Researcher: What surface does this antibody Fv cover on its target, a bacterial DUF6429 domain-containing protein?

Modeller: A largely hydrophobic patch on the helices, the loops beside it, and a charged stretch near the C-terminus. Every structure and outcome here is a computed prediction, untested by experiment.

Researcher: The target sequence is: MPIDAAVLALLRLTLHDGRRAWKGFDWDIMDRLHRKGWITDPVGKAKSFAFTDEGLERSEQLLQQLFGKGDEPET

The starting Fv is: VH: QVQLVQSGAEVKKPGSSVKVSCKASGGTRKVYFLHWVRQAPGQGLEWMGGIVPVVGYTDYNQRFKGRVTITADESTSTAYMELSSLRSEDTAVYYCARLELYVESGTLRVYWGQGTLVTVSS VL: DIVMTQTPLSLSVTPGQPASISCRSSQSVVDNNYLNSLHWYLQKPGQSPQLLIYFISNRASGVPDRFSGSGSGTDFTLKISRVEAEDVGVYYCMQQILLLQTFGQGTKLEIK

Predicted structure:
């Protein structure tokens, strides 16, 4: 399972204001997500970053794949 | 139903280390959070640290300043907490807790282990 | 450094009467954020803690509807509309931000 994909899905859980999310993971991982074109540059003092258009699309797909209802116990 | 079973009680001398295990059964969710929380006699709950096993990401309570190491083995569904340089103040019950989030229903499910008593005495 | 302050720390209640526990955080909770929110736990005598209320106001499975949670920002409240003998224990609020968990001091609820 790719670590970067799992982290992108976790970051989606903090989505606010349309495309922003909170920084919270290892700089190496955040930097890789930026280099892949999924998030804006995570360097700086801001506590949040923005998803790119591609990042929004991919994070939504991964959120459903990893946190969707398919695994939820029914009762 | 998810069940968490922890390793048995331990008696340790000051200066030594302890490693407590937490084995999950029945859990099918691949992305979840696993935390360690302790409770000294007559005291409240104190968070020690946590891990996201699928990515190996950890975070720790700064009060422990590197004495705590949390690991997880996904192949055996077992998490571990190791506390080093033990002191008498570390005498406590140590709990693991597993948090599973379901975004479509907005549900959080939390499962606790039975607790592991660690006694540190000289 | 987050500080969670519960009041009262001890509560003695006649069965059938309401109870209210207050929780204040030094760090604001972000509305509708799965990774920055406020939860309540109950620890009954001799047992592990159990989730009572999550995401401020949602009851965990099996929790009776006499329990309710409310609040926003830094101020949160747990209410029990009619206390029963089985409600005895210690109640903790806890703020979780990503992995970081900060518990309140706990409120011991007893029956008069």

H: and L: mark the binder's heavy and light chains, and target residues have no prefix. Numbering is sequential along each chain. The reference is the best design so far.

Round one is H:Y57V/L:V30P. In CDR-H2, H:Tyr57 lies against Phe25 and hydrogen-bonds to the Gly24 backbone; in CDR-L1, L:Val30 grazes Trp22. What happens?

Modeller: The pair comes out far ahead in the prediction and becomes the reference. H:Val57 meets Ile3, Val7 and Phe25, a patch that probably suits an aliphatic side chain. L:Pro30 has no steady contact, but nearby L:Gln27 reaches Trp22 and L:Asn33 bonds to the Thr14 and Leu15 backbones. Neither mutation can be credited alone.

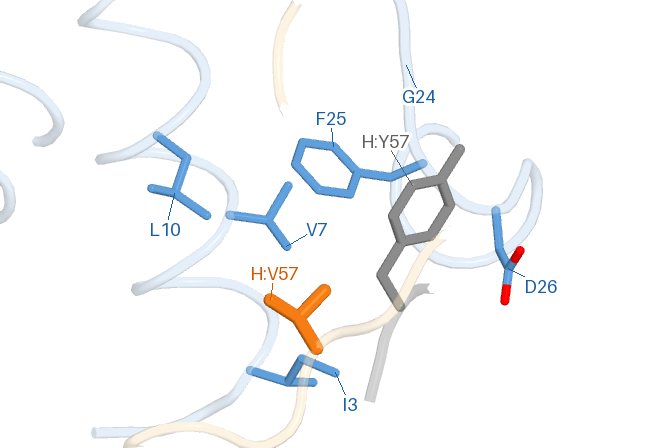
H:Y57V near Ile3, Val7 and Phe25, with the old side chain gray, the new one orange and target residues blue. These views use one predicted model apiece and draw its polar contacts as dashes; the discussion ignores those that don't recur across predictions.

Researcher: What about H:F33E in CDR-H1, where the phenylalanine rests on Leu10?

Modeller: It falls far behind, with no reliably predicted pose. A charge probably fits poorly against that hydrophobic surface.

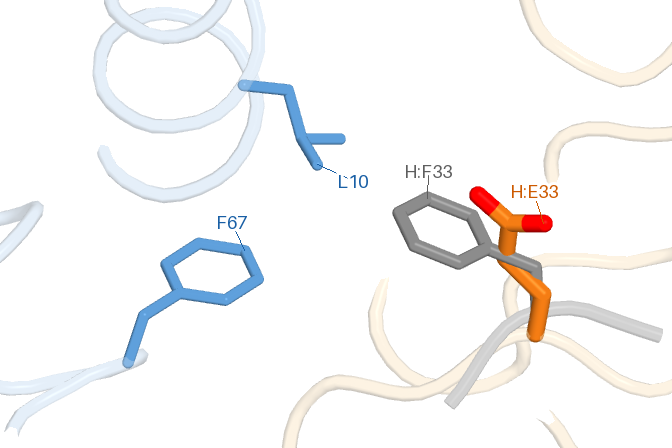
H:F33E beside target Leu10 and Phe67.

Researcher: And L:N33Q? The asparagine touches Thr14 and makes those backbone hydrogen bonds.

Modeller: The result is about level, so the reference stays. Glutamine keeps those contacts and adds a hydrogen bond to His16, to no evident benefit. Either amide seems to serve.

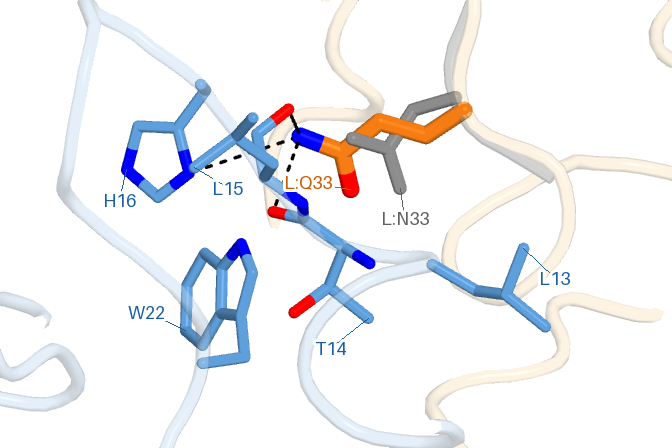
L:N33Q with target Thr14, Leu15 and His16.

Researcher: Round four is H:R29Y/H:Y102F. H:Arg29 in CDR-H1 forms a salt bridge with Asp71, and H:Tyr102 in CDR-H3 lies along Glu72 and Pro73.

Modeller: That design comes out far behind and cannot be placed confidently. There are no contacts to explain why, and either mutation or both could be responsible.

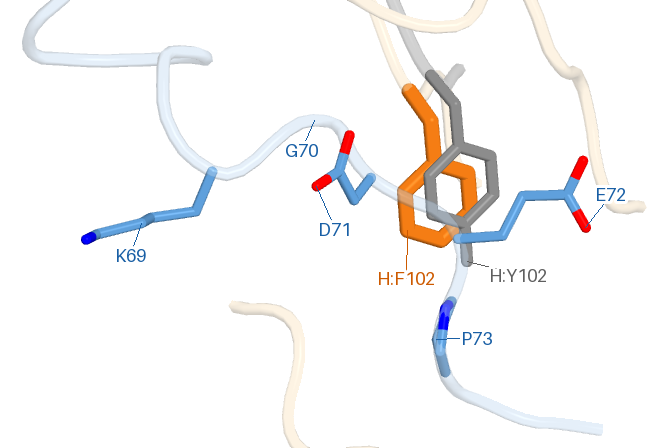
H:Y102F near target Asp71, Glu72 and Pro73.

Researcher: How does H:V57L fare, given the valine's contacts with Ile3, Val7 and Phe25?

Modeller: It roughly ties and is not kept. Leucine covers the same residues, while L:Leu98 picks up Leu10. The patch appears to accept either aliphatic size.

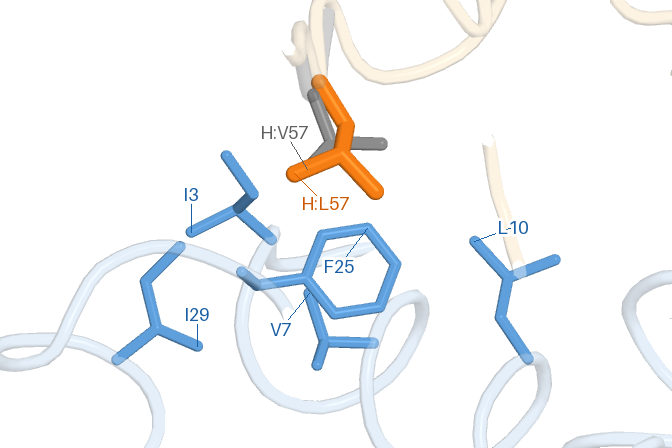
H:V57L among target Ile3, Val7 and Phe25.

Researcher: H:K30Y changes a CDR-H1 lysine with no steady target contact. What follows?

Modeller: The prediction puts it far behind. Tyrosine reaches Met1 and Leu66, and other heavy-chain contacts appear, but L:Leu98 loses Leu11 and L:Leu99 loses Phe25. The ring may shift the Fv at the expense of CDR-L3, though the contacts do not clearly explain so large a drop.

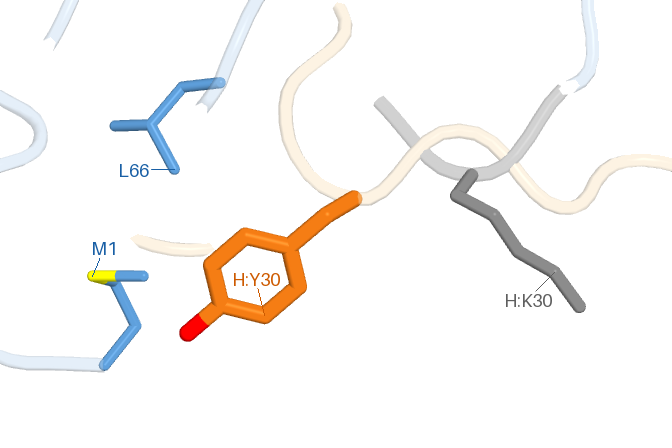
H:K30Y beside target Met1 and Leu66.

Researcher: And H:T28N in the same loop, where threonine only brushes Asp71?

Modeller: Essentially level, leaving the reference in place. Asparagine makes no lasting contact, although H:Phe33 gains Phe67. Position H:28 looks peripheral.

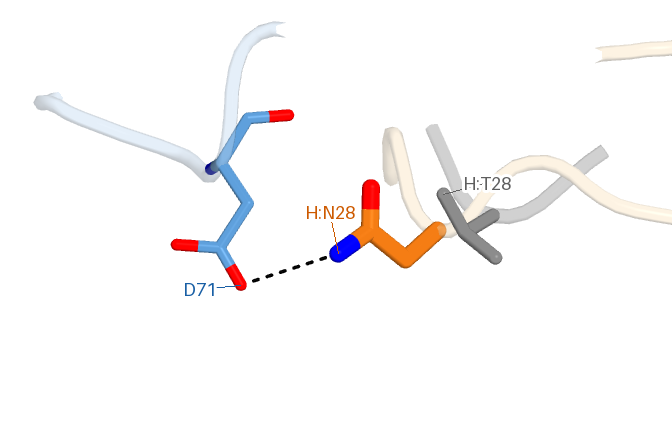
H:T28N with target Asp71.

Researcher: H:R29S replaces the arginine that pairs with Asp71. How does it compare?

Modeller: It comes out about even and is not carried forward. Serine scarcely reaches Asp71, so the salt bridge seems to add little, as is common for charges exposed to water.

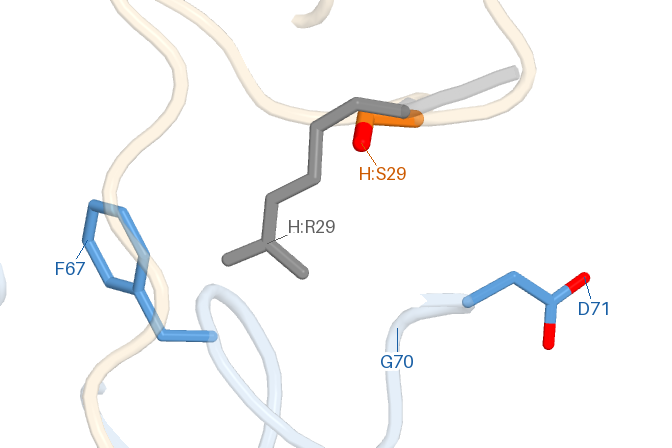
H:R29S near target Phe67, Gly70 and Asp71.

Researcher: Round nine is H:F33Y/H:Y102L, changing the ring on Leu10 and the ring on Glu72 and Pro73.

Modeller: This pair lands far behind, without a dependable pose. Burying a hydroxyl near Leu10 could be costly, as could losing the ring beside Pro73, but the effects cannot be separated.

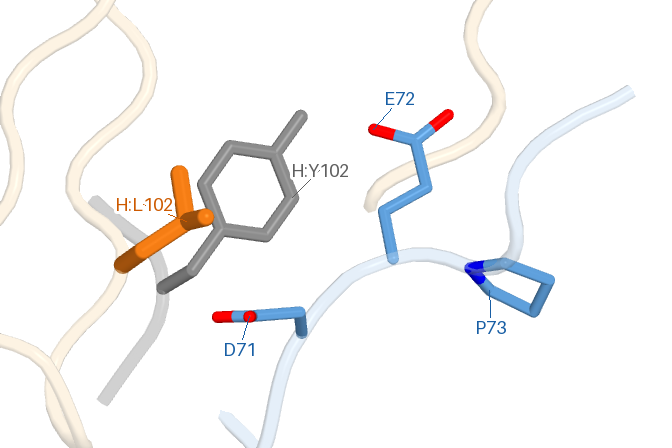
H:Y102L alongside target Asp71, Glu72 and Pro73.

Researcher: What of L:N36L? This CDR-L1 asparagine makes only glancing contact with Thr14 and Trp22.

Modeller: It comes out ahead in the prediction and joins the reference. Leucine settles against Thr14, His16 and Trp22, probably filling space that the polar amide uses poorly. L:Asn33 lets go of Thr14, while H:Phe33 gains Phe67, H:Leu101 gains Leu13 and H:Val103 gains Leu63.

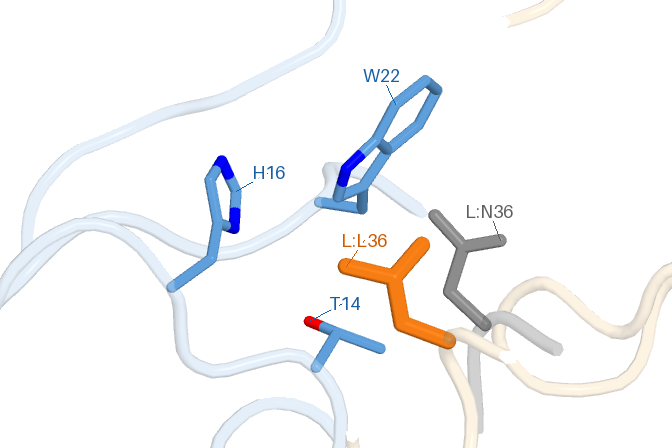
L:N36L among target Thr14, His16 and Trp22.

Researcher: Next door is L:L35I. The leucine sits against Leu13, and their backbones share a hydrogen bond.

Modeller: That one falls behind. Isoleucine still touches Leu13, but the backbone bond disappears, perhaps because branching close to the main chain distorts the loop. L:Asp31 also loses His16 and H:Val103 loses Leu63, though H:Val57 regains Val7.

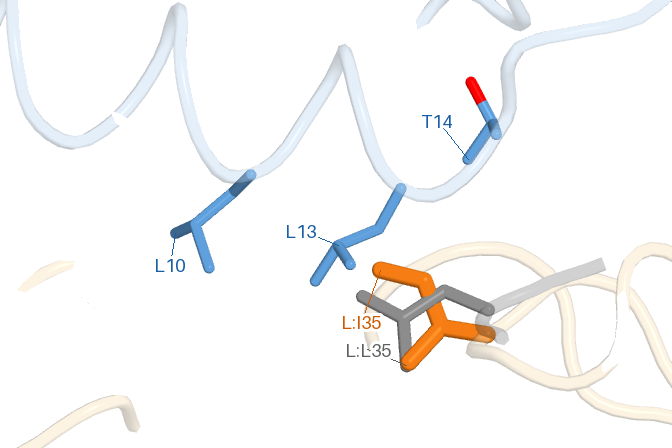
L:L35I near target Leu10, Leu13 and Thr14.

Researcher: And H:E104I in CDR-H3, where glutamate leans on Lys69?

Modeller: It moves ahead and becomes the reference. Isoleucine contacts both Lys69 and Glu72, and its backbone hydrogen-bonds to Glu72, as does that of H:Val103, which loses Leu63. H:Arg29 and H:Tyr102 add contacts with Asp71. Removing a negative charge plausibly lets this acidic stretch lie closer.

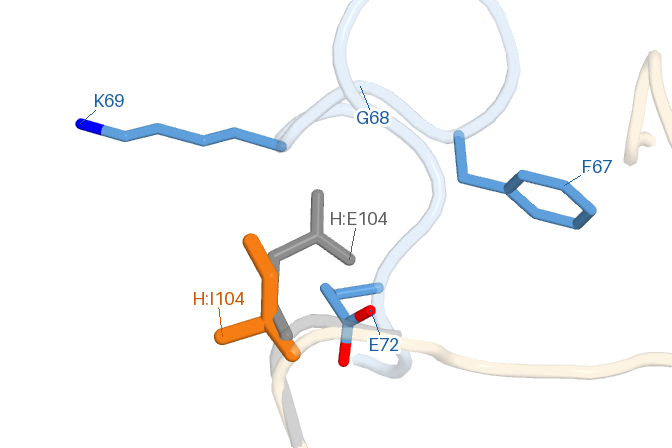
H:E104I with target Lys69 and Glu72.

Researcher: Round thirteen is H:R29K/L:I97V. The arginine now touches Asp71 and bonds to its backbone; the CDR-L3 isoleucine rests on Trp22.

Modeller: The prediction is about level, so neither is kept. Lysine forms a salt bridge with Asp71 and valine retains Trp22, while L:Gln27 gains packing against Lys47 and H:Leu101 loses Phe67. Both swaps probably preserve enough of the original chemistry.

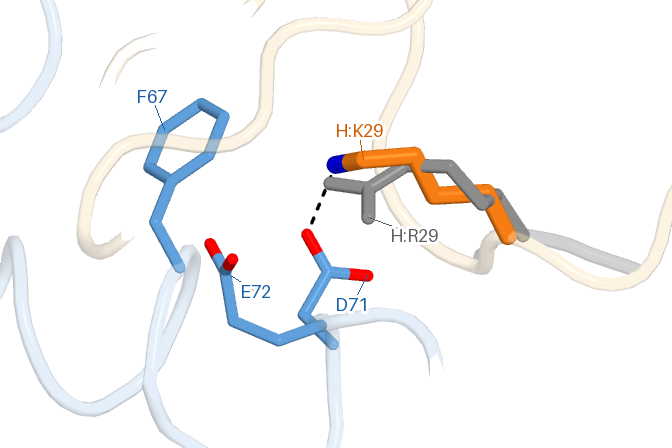
H:R29K near target Phe67, Asp71 and Glu72.

Researcher: What does H:R29A do, starting from those same Asp71 contacts?

Modeller: It runs about even, and the reference stands. Alanine has no steady contact, which again suggests that the arginine is dispensable.

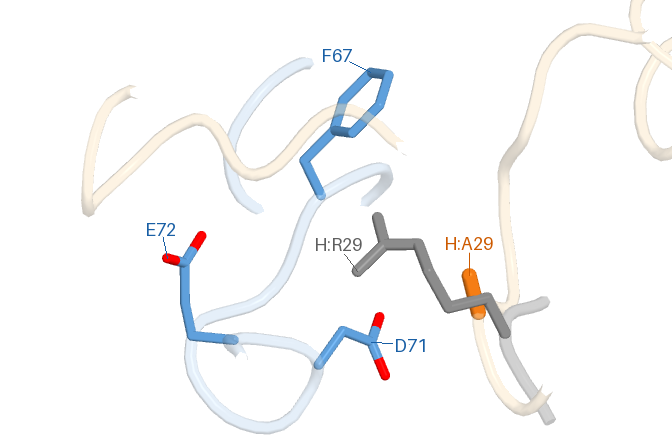
H:R29A beside target Phe67, Asp71 and Glu72.

Researcher: How about H:V57L on this reference, where valine touches Ile3 and Phe25?

Modeller: Once more it roughly ties and is left out. Leucine adds Val7, while H:Leu101 loses Leu13 and L:Leu36 loses His16, changes that may offset one another.

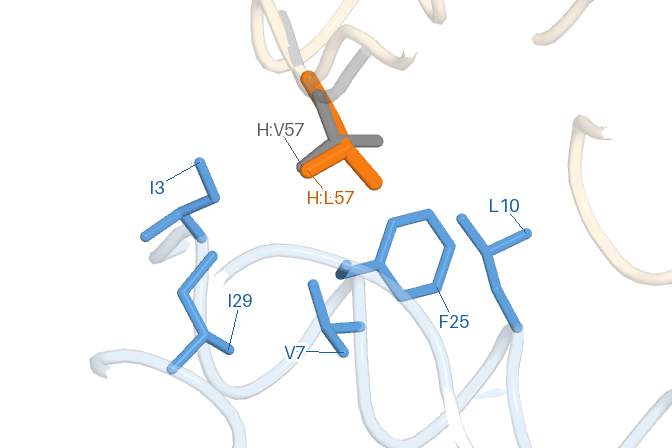
H:V57L with target Ile3, Val7 and Phe25.

Researcher: Which design is best overall?

Modeller: The one carrying H:Y57V/H:E104I/L:V30P/L:N36L. It comes out far ahead of the start, with a confidently predicted interface.

Its sequence is: VH: QVQLVQSGAEVKKPGSSVKVSCKASGGTRKVYFLHWVRQAPGQGLEWMGGIVPVVGVTDYNQRFKGRVTITADESTSTAYMELSSLRSEDTAVYYCARLELYVISGTLRVYWGQGTLVTVSS VL: DIVMTQTPLSLSVTPGQPASISCRSSQSVPDNNYLLSLHWYLQKPGQSPQLLIYFISNRASGVPDRFSGSGSGTDFTLKISRVEAEDVGVYYCMQQILLLQTFGQGTKLEIK

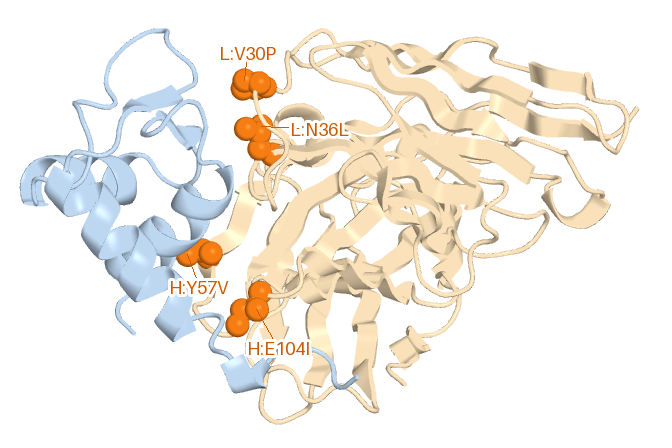
The whole final complex, with the target pale blue, the binder pale orange and side chains that differ from the start as orange spheres.

Researcher: So what does this target want from a binder?

Modeller: The predictions favor hydrophobic cover for its hydrophobic patch: phenylalanine at H:33 against Leu10 and Phe67, valine or leucine at H:57 against Ile3 and Phe25, and L:Leu98 and L:Leu99 around Phe25. In CDR-L1, they favor leucine at L:36 by Thr14, His16 and Trp22, and leucine at L:35 with its backbone bond to Leu13. Along the acidic tail, they favor isoleucine over glutamate at H:104, with CDR-H3 backbone bonds to Glu72. H:Tyr102 is prudent to keep, although it is never changed alone.

They disfavor glutamate at H:33, tyrosine at H:30 and isoleucine at L:35. Small residues are tolerated at H:29, and extra polar contacts there or at L:33 bring no clear gain in predicted binding.